The binder covered a long, mostly helical surface of the target, a bacterial four-helix bundle protein. Aliphatic and aromatic side chains lined the middle of this surface, and charged residues lay toward its ends.

Target sequence: MRLANGIYDFTEKHKKVLSYSLRDQIERAALSVSNNVAEGFERGTTNELLMFIYIARGSAGEVRSMLCFIERRKGFDHFKAQNLDLKSIAEICSRQLRGRAEHLQNSDIKGQRHLNEKSRQQYET

Starting minibinder, 81 residues: MSREELEEDAAILEAAIFIANNKIELFEKYEKKYEEKKKRGEGNPEEVKEALEILEELKELFEALKRIAVSYYNGVQEELQ

Folding the sequences together gives this model.
């Protein structure tokens, strides 16, 4: 069962309470992981780690998006510090994962070079 | 806060909890896959180790989101009484 199917059932269930704009934003946040997996497949990569890092980037973005929704509600002002801390952690996580993805994309092009570098390390020391 | 505002807040928090639960479940499925790869010696060992470390970090991130959302949700439900 995919998260994407479950989130549409959820937002439909709450459609009398949630505005269209808010439902759309919640759905977009939930779909970001699926989009990152699709991007990995569209590039034709077989590197499982790179595909997983795309999933991880989307997931960190979802945390940030949900915290943005929560922090705008007046009823949550006394939890603002906790939200800011977690939002900062999610932003750092997303930035680091972006850097890992970019590095692995270069390494995927150089996939055989990783094996060669390990072999060279054995001989050089 | 009006009853309508409290009900909207509760729905937003339910969405956050629902998403967090589904993501933690997804990461647990990936953890099982990579743990099996580790046991079988399949794949690049450094990549398997990195994937497992990222999965643990992501689970902690969504568990923290869930704890915040549950805490707010309980407060909203007390006000709806």
């Amino acid at each position: 069962m995919r998260l994407a199917n479950g989130i549409y059932d959820f937002t439909e269930k709450h459609k009398k309470v949630l505005s269209y704009s808010l439902r759309d934003q919640i759905e977009r946040a939930a779909l970001s992981v699926s989009n990152n997996v699709a991007e990995g497949f569209e590039r034709g990569t077989t590197n499982e780690l790179l595909m997983f890092i795309y999933i991880a980037r989307g997931s960190a973005g979802e945390v940030r998006s949900m915290l943005c929704f929560i922090e705008r509600r007046k009823g949550f002002d006394h939890f603002k510090a906790q939200n800011l801390d977690l939002k900062s952690i999610a932003e750092i996580c997303s930035r680091q994962l972006r850097g890992r993805a970019e590095h692995l994309q270069n390494s995927d092009i150089k996939g055989q070079r990783h094996l060669n570098e390990k072999s060279r390390q054995q001989y050089e020391t | 806060m009006s009853r309508e505002e409290l009900e909207e807040d509760a729905a937003i928090l339910e969405a956050a909890i629902f998403i967090a639960n589904n993501k933690i479940e997804l990461f647990e499925k990936y953890e099982k896959k990579y743990e099996e790869k580790k046991k079988r010696g399949e794949g690049n060992p450094e990549e398997v180790k990195e994937a497992l470390e990222i999965l643990e970090e992501l689970k902690e991130l969504f568990e923290a989101l869930k704890r915040i959302a549950v805490s707010y949700y309980n407060g909203v439900q007390e006000e709806l009484q």

Binder helix 1 ran from target R73, past F10 and A30, to target E48. Helix 2 returned along target L49, F52, V63 and L86 to F76. Each mutant was compared with the reference, the best design up to that point. All structures and changes in binding were predicted, and none was measured.

## Mutant 1: A11→E

The A11→E variant showed essentially unchanged predicted binding. In helix 1, alanine had rested against target H14 and L18, whereas glutamate touched target V17 and hydrogen-bonded to H14. Binder E14 lost its own bond to that histidine, suggesting that one interaction had merely replaced another.

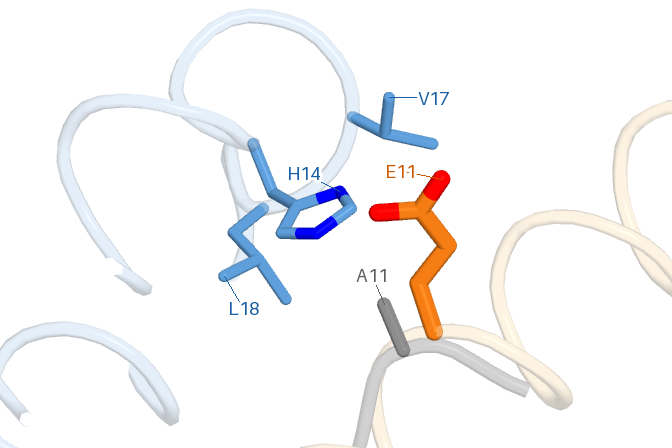
A11→E beside target H14, V17 and L18, with the old side chain gray, the new one orange and target residues blue. These views use one predicted model apiece and draw its polar contacts as dashes; the text counts only contacts that most of the models share.

## Mutant 2: F18→L/L61→M

F18→L/L61→M rendered the binder neither more nor less potent in modelled binding. Position 18 in helix 1 kept target I7 and traded G6 for F10. In helix 2, methionine kept target A60 and A90 and reached C93, but left V63, L86 and I89. These hydrophobic exchanges rearranged the packing without evident benefit.

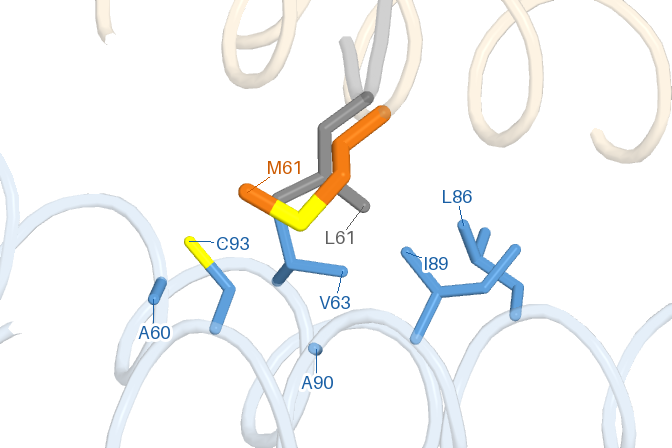
L61→M with target A60, V63, L86, I89, A90 and C93.

## Mutant 3: N22→W

N22→W left the design an about equally good binder in the prediction. The tryptophan in helix 1 retained asparagine's contact with target L3 and added V33, but the larger nonpolar surface brought no clear advantage.

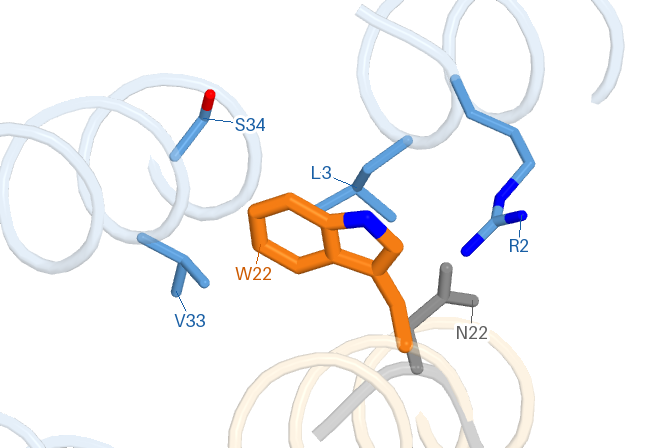
N22→W near target L3 and V33.

## Mutant 4: M1→R

With M1→R, predicted binding was largely unaffected. Methionine in the binder's N-terminal loop had only grazed target G75. Arginine lay more fully against it but found no acidic partner for its charge.

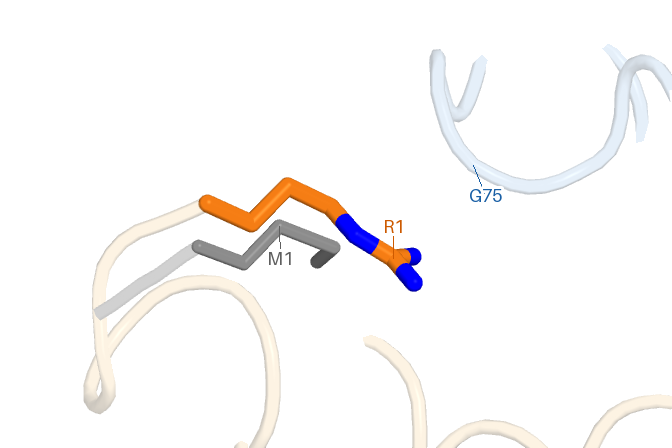
M1→R beside target G75.

## Mutant 5: I19→F/N22→D

For the I19→F/N22→D variant, the computed strength of binding persisted. Phenylalanine in helix 1 kept target A30 and exchanged I7 for L3 and M66, while aspartate stayed against target L3 as asparagine had. This hydrophobic patch appeared to accept a ring without rewarding it.

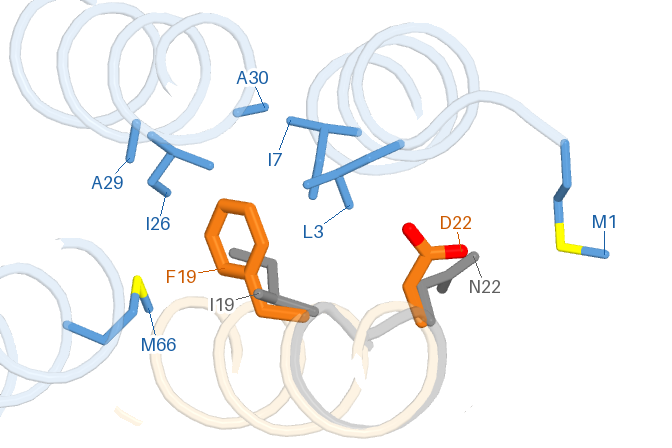
I19→F/N22→D among target L3, I7, A30 and M66.

## Mutant 6: E47→Q

After E47→Q, the predicted affinity was about the same. Both side chains, early in helix 2, leaned on target L49. Glutamine preserves glutamate's shape, so the negative charge seemed dispensable here.

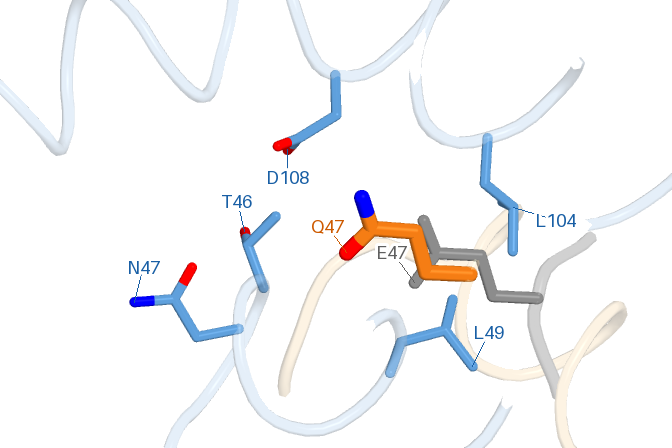
E47→Q near target T46, L49 and L104.

## Mutant 7: M1→R/I54→A

The M1→R/I54→A variant showed poorer predicted binding and could not be placed reliably on the target. Binder I54 in helix 2 had nestled against target F52, L97 and R100. Because M1→R alone had been neutral, the likely cause was the packing lost on shortening isoleucine to alanine.

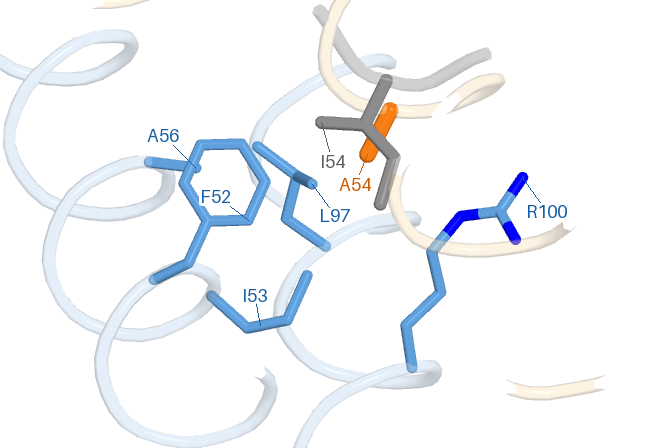
I54→A with target F52, L97 and R100.

## Mutant 8: E50→D/Y72→H

E50→D/Y72→H rendered the binder less potent in modelled binding, and its position became uncertain. In helix 2, E50 had formed a salt bridge with target R100, and Y72 had lain against target I70, F76 and F79. The shorter acid might have missed its partner, or the smaller, more polar ring might have suited that hydrophobic patch poorly. The two effects were not separated.

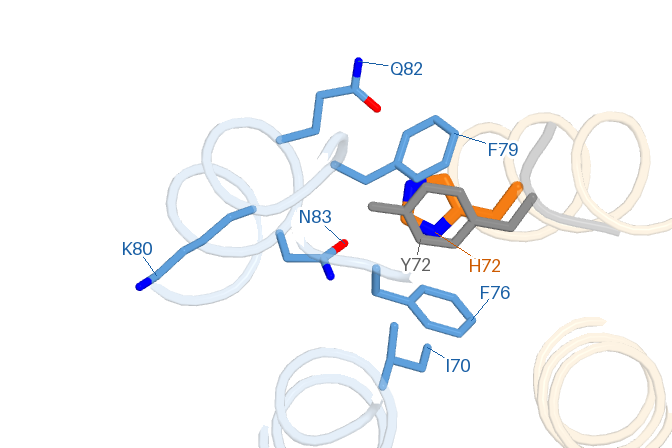
Y72→H beside target I70, F76 and F79.

## Mutant 9: N44→V/L55→G

N44→V/L55→G left the design a weaker predicted binder, with no dependable bound structure. Loop residue N44 had made no lasting target contact, while L55 in helix 2 had touched target F52. Glycine removes that side chain and tends to destabilize helices, a plausible cause, although valine could also have disturbed the loop.

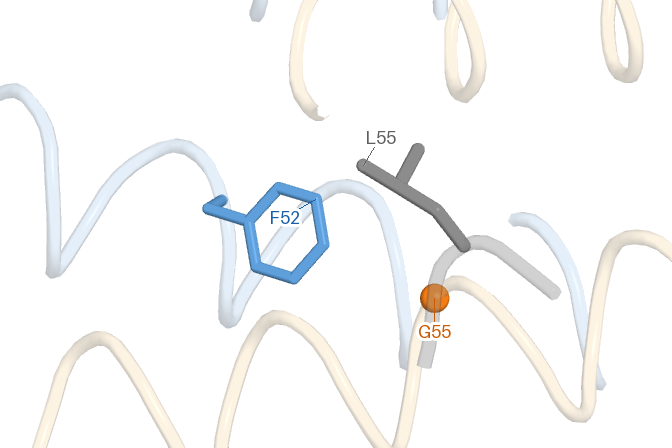
L55→G beside target F52.

## Mutant 10: K33→R/E57→I

With K33→R/E57→I, predicted binding improved greatly, and this mutant replaced the starting design as the reference. Neither original residue had engaged the target steadily. Arginine in helix 1 now formed a salt bridge with target E48, and isoleucine in helix 2 settled against target C93, Q96, L97 and R100. Binder Y34 also gained a hydrogen bond to target E48.

A branched hydrophobic residue probably suited the target's cysteine, leucine and neighboring aliphatic stems better than an acid did. The new charge pair could also have contributed, so neither swap could be credited alone.

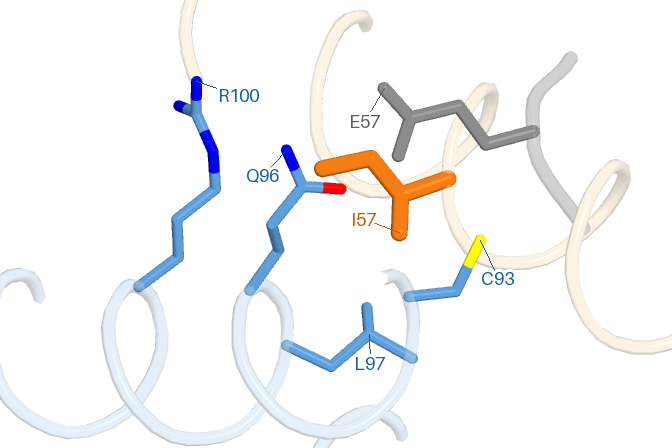
E57→I with target C93, Q96, L97 and R100.

## Mutant 11: D9→E/E47→S

For the D9→E/E47→S variant, the computed strength of binding shrank sharply, and no reliable complex emerged. D9 in helix 1 had formed a salt bridge with target R73, and binder E47 had touched target L49. An extra methylene may have misaligned the charge pair, or serine may have been too short to reach the leucine.

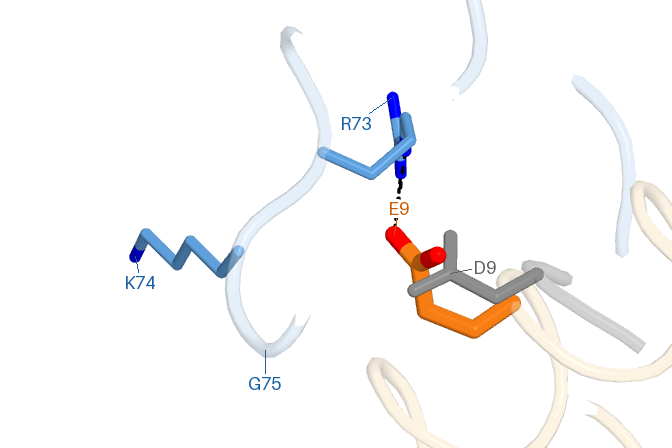
D9→E near target R73, K74 and G75.

## Mutant 12: L61→E

After L61→E, the predicted affinity was much higher, and the mutant became the reference. Leucine, midway along helix 2, had contacted target S59, V63, A90 and C93. Glutamate lay against target A60, A90, C93 and S94 and formed a salt bridge with R64. Its methylenes apparently preserved the packing while its carboxylate paired with a charge that leucine could not use.

The binder also shifted, bringing its E5 into a salt bridge with target R73, so some of the benefit may have arisen far from the swap.

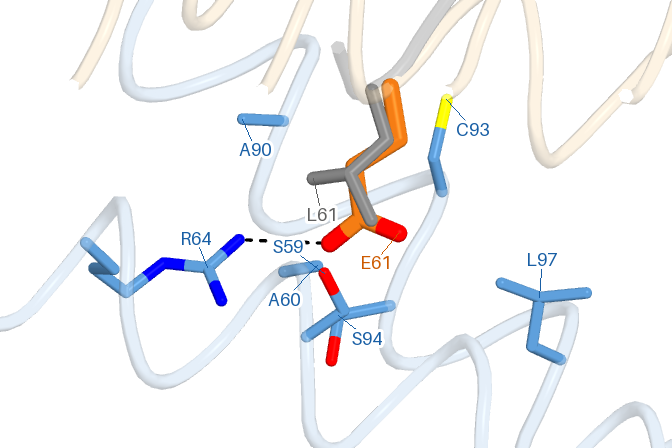
L61→E among target A60, R64, A90, C93 and S94.

## Mutant 13: F27→D/E61→L

The F27→D/E61→L variant showed far poorer predicted binding. Restoring leucine removed the salt bridge to target R64, and binder E5 lost its bridge to target R73. In helix 1, aspartate gave up phenylalanine's contacts with target F52 and A56. Given the previous mutant, the reversal could explain the decline, leaving the cost of F27→D unknown.

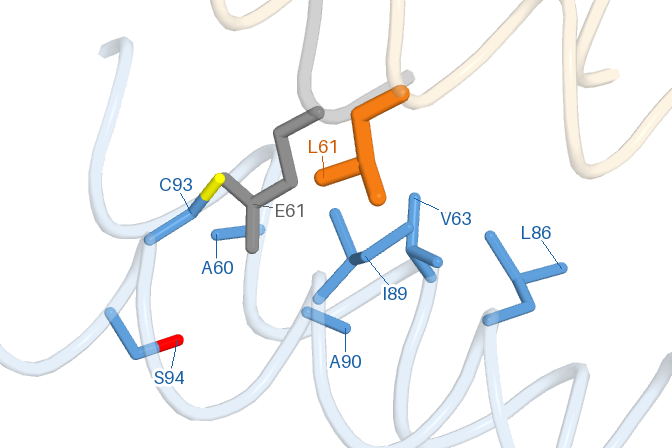
E61→L with target V63, A90 and C93.

## Mutant 14: E50→M/R67→Q

E50→M/R67→Q rendered the binder about as potent as the reference in modelled binding. Methionine kept target L49, left L104 and replaced the salt bridge to R100 with packing, perhaps an even trade. Farther along helix 2, glutamine touched target L86 just as arginine had.

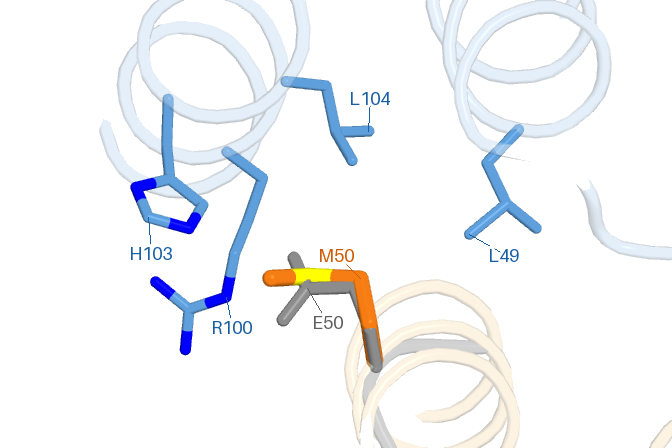
E50→M near target L49, R100 and L104.

## Mutant 15: K23→Q

K23→Q left the design a weaker predicted binder. Lysine in helix 1 had donated a hydrogen bond to the backbone of target A30, whereas glutamine simply rested on target V33. Binder E14 also lost its bond to target H14. New contacts near the binder's N-terminus did not compensate, suggesting that lysine's reach and charged tip mattered.

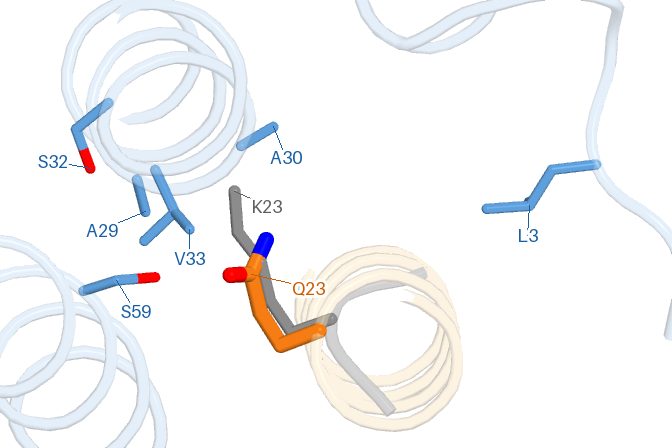
K23→Q beside target A30, S32 and V33.

## Mutant 16: E50→N

With E50→N, predicted binding was essentially unaffected. Asparagine lost the salt bridge to target R100 and only brushed L49 and L104. That bridge therefore seemed dispensable in this reference, which hinted, without proving, that Y72→H had been the costly swap in mutant 8.

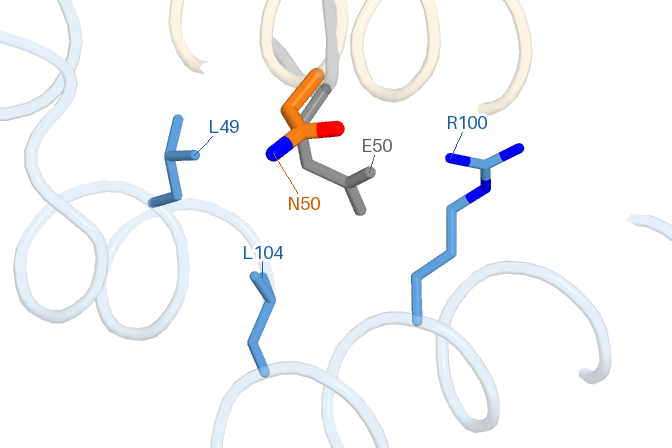
E50→N with target L49, R100 and L104.

## Mutant 17: E47→K/E50→M

For the E47→K/E50→M variant, the computed strength of binding grew, and both swaps were kept. Binder E47 had only skimmed target G44, T45, T46 and L49. Lysine hydrogen-bonded to target T46 and lay against T46 and L49, while methionine again exchanged the bridge to target R100 for packing.

Since E50→M had been neutral alongside R67→Q, the longer reach of lysine was the likelier source of the gain. It was never tested alone, however, and the two swaps may have cooperated.

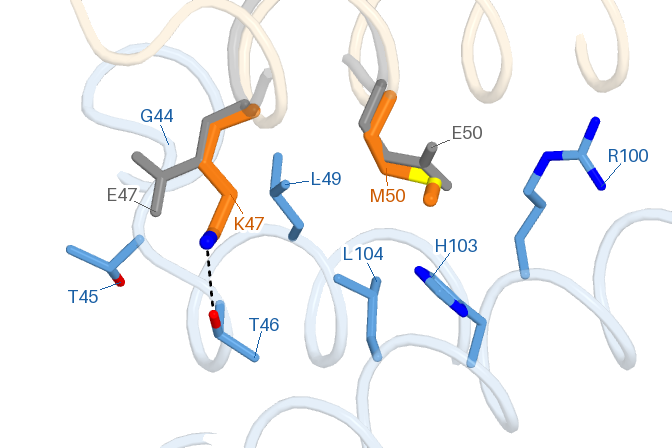
E47→K/E50→M near target T46, L49, R100 and L104.

## The final design and the target's preferences

Mutant 17 was the best design overall and was predicted to bind far better than the start. It carried K33→R/E47→K/E50→M/E57→I/L61→E.

Final sequence: MSREELEEDAAILEAAIFIANNKIELFEKYEKRYEEKKKRGEGNPEKVKMALEILEILKEEFEALKRIAVSYYNGVQEELQ

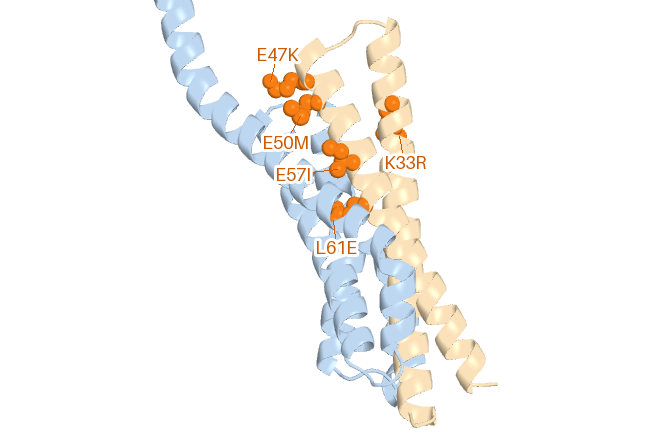
The final complex, with the target pale blue, the binder pale orange and side chains that differ from the start as orange spheres.

The predictions favored a hydrophobic face on binder helix 2, with I54 and L55 against the target patch around F41, F52 and I53, I57 against target C93 and L97, and Y72 against target F76 and F79. Within that face, they favored glutamate at position 61, paired with target R64, the only large gain traced to a single swap.

Around this core, the preferred designs used long basic side chains: K23 bonded to the target backbone at A30, K47 reached target T46, and R33 paired with a target acid, first E48 and finally E42. Binder acids E5, E8 and D9 gathered around target R73. Binder positions 1, 11, 18, 19, 22 and 67 tolerated the swaps tried without benefit, and position 50 did not need a charge.

The predictions disfavored glutamine at binder position 23 and a return to leucine at 61. With less certainty, because these swaps came in pairs, they also argued against trimming I54 or L55, replacing Y72 with histidine, lengthening D9 or placing serine at position 47.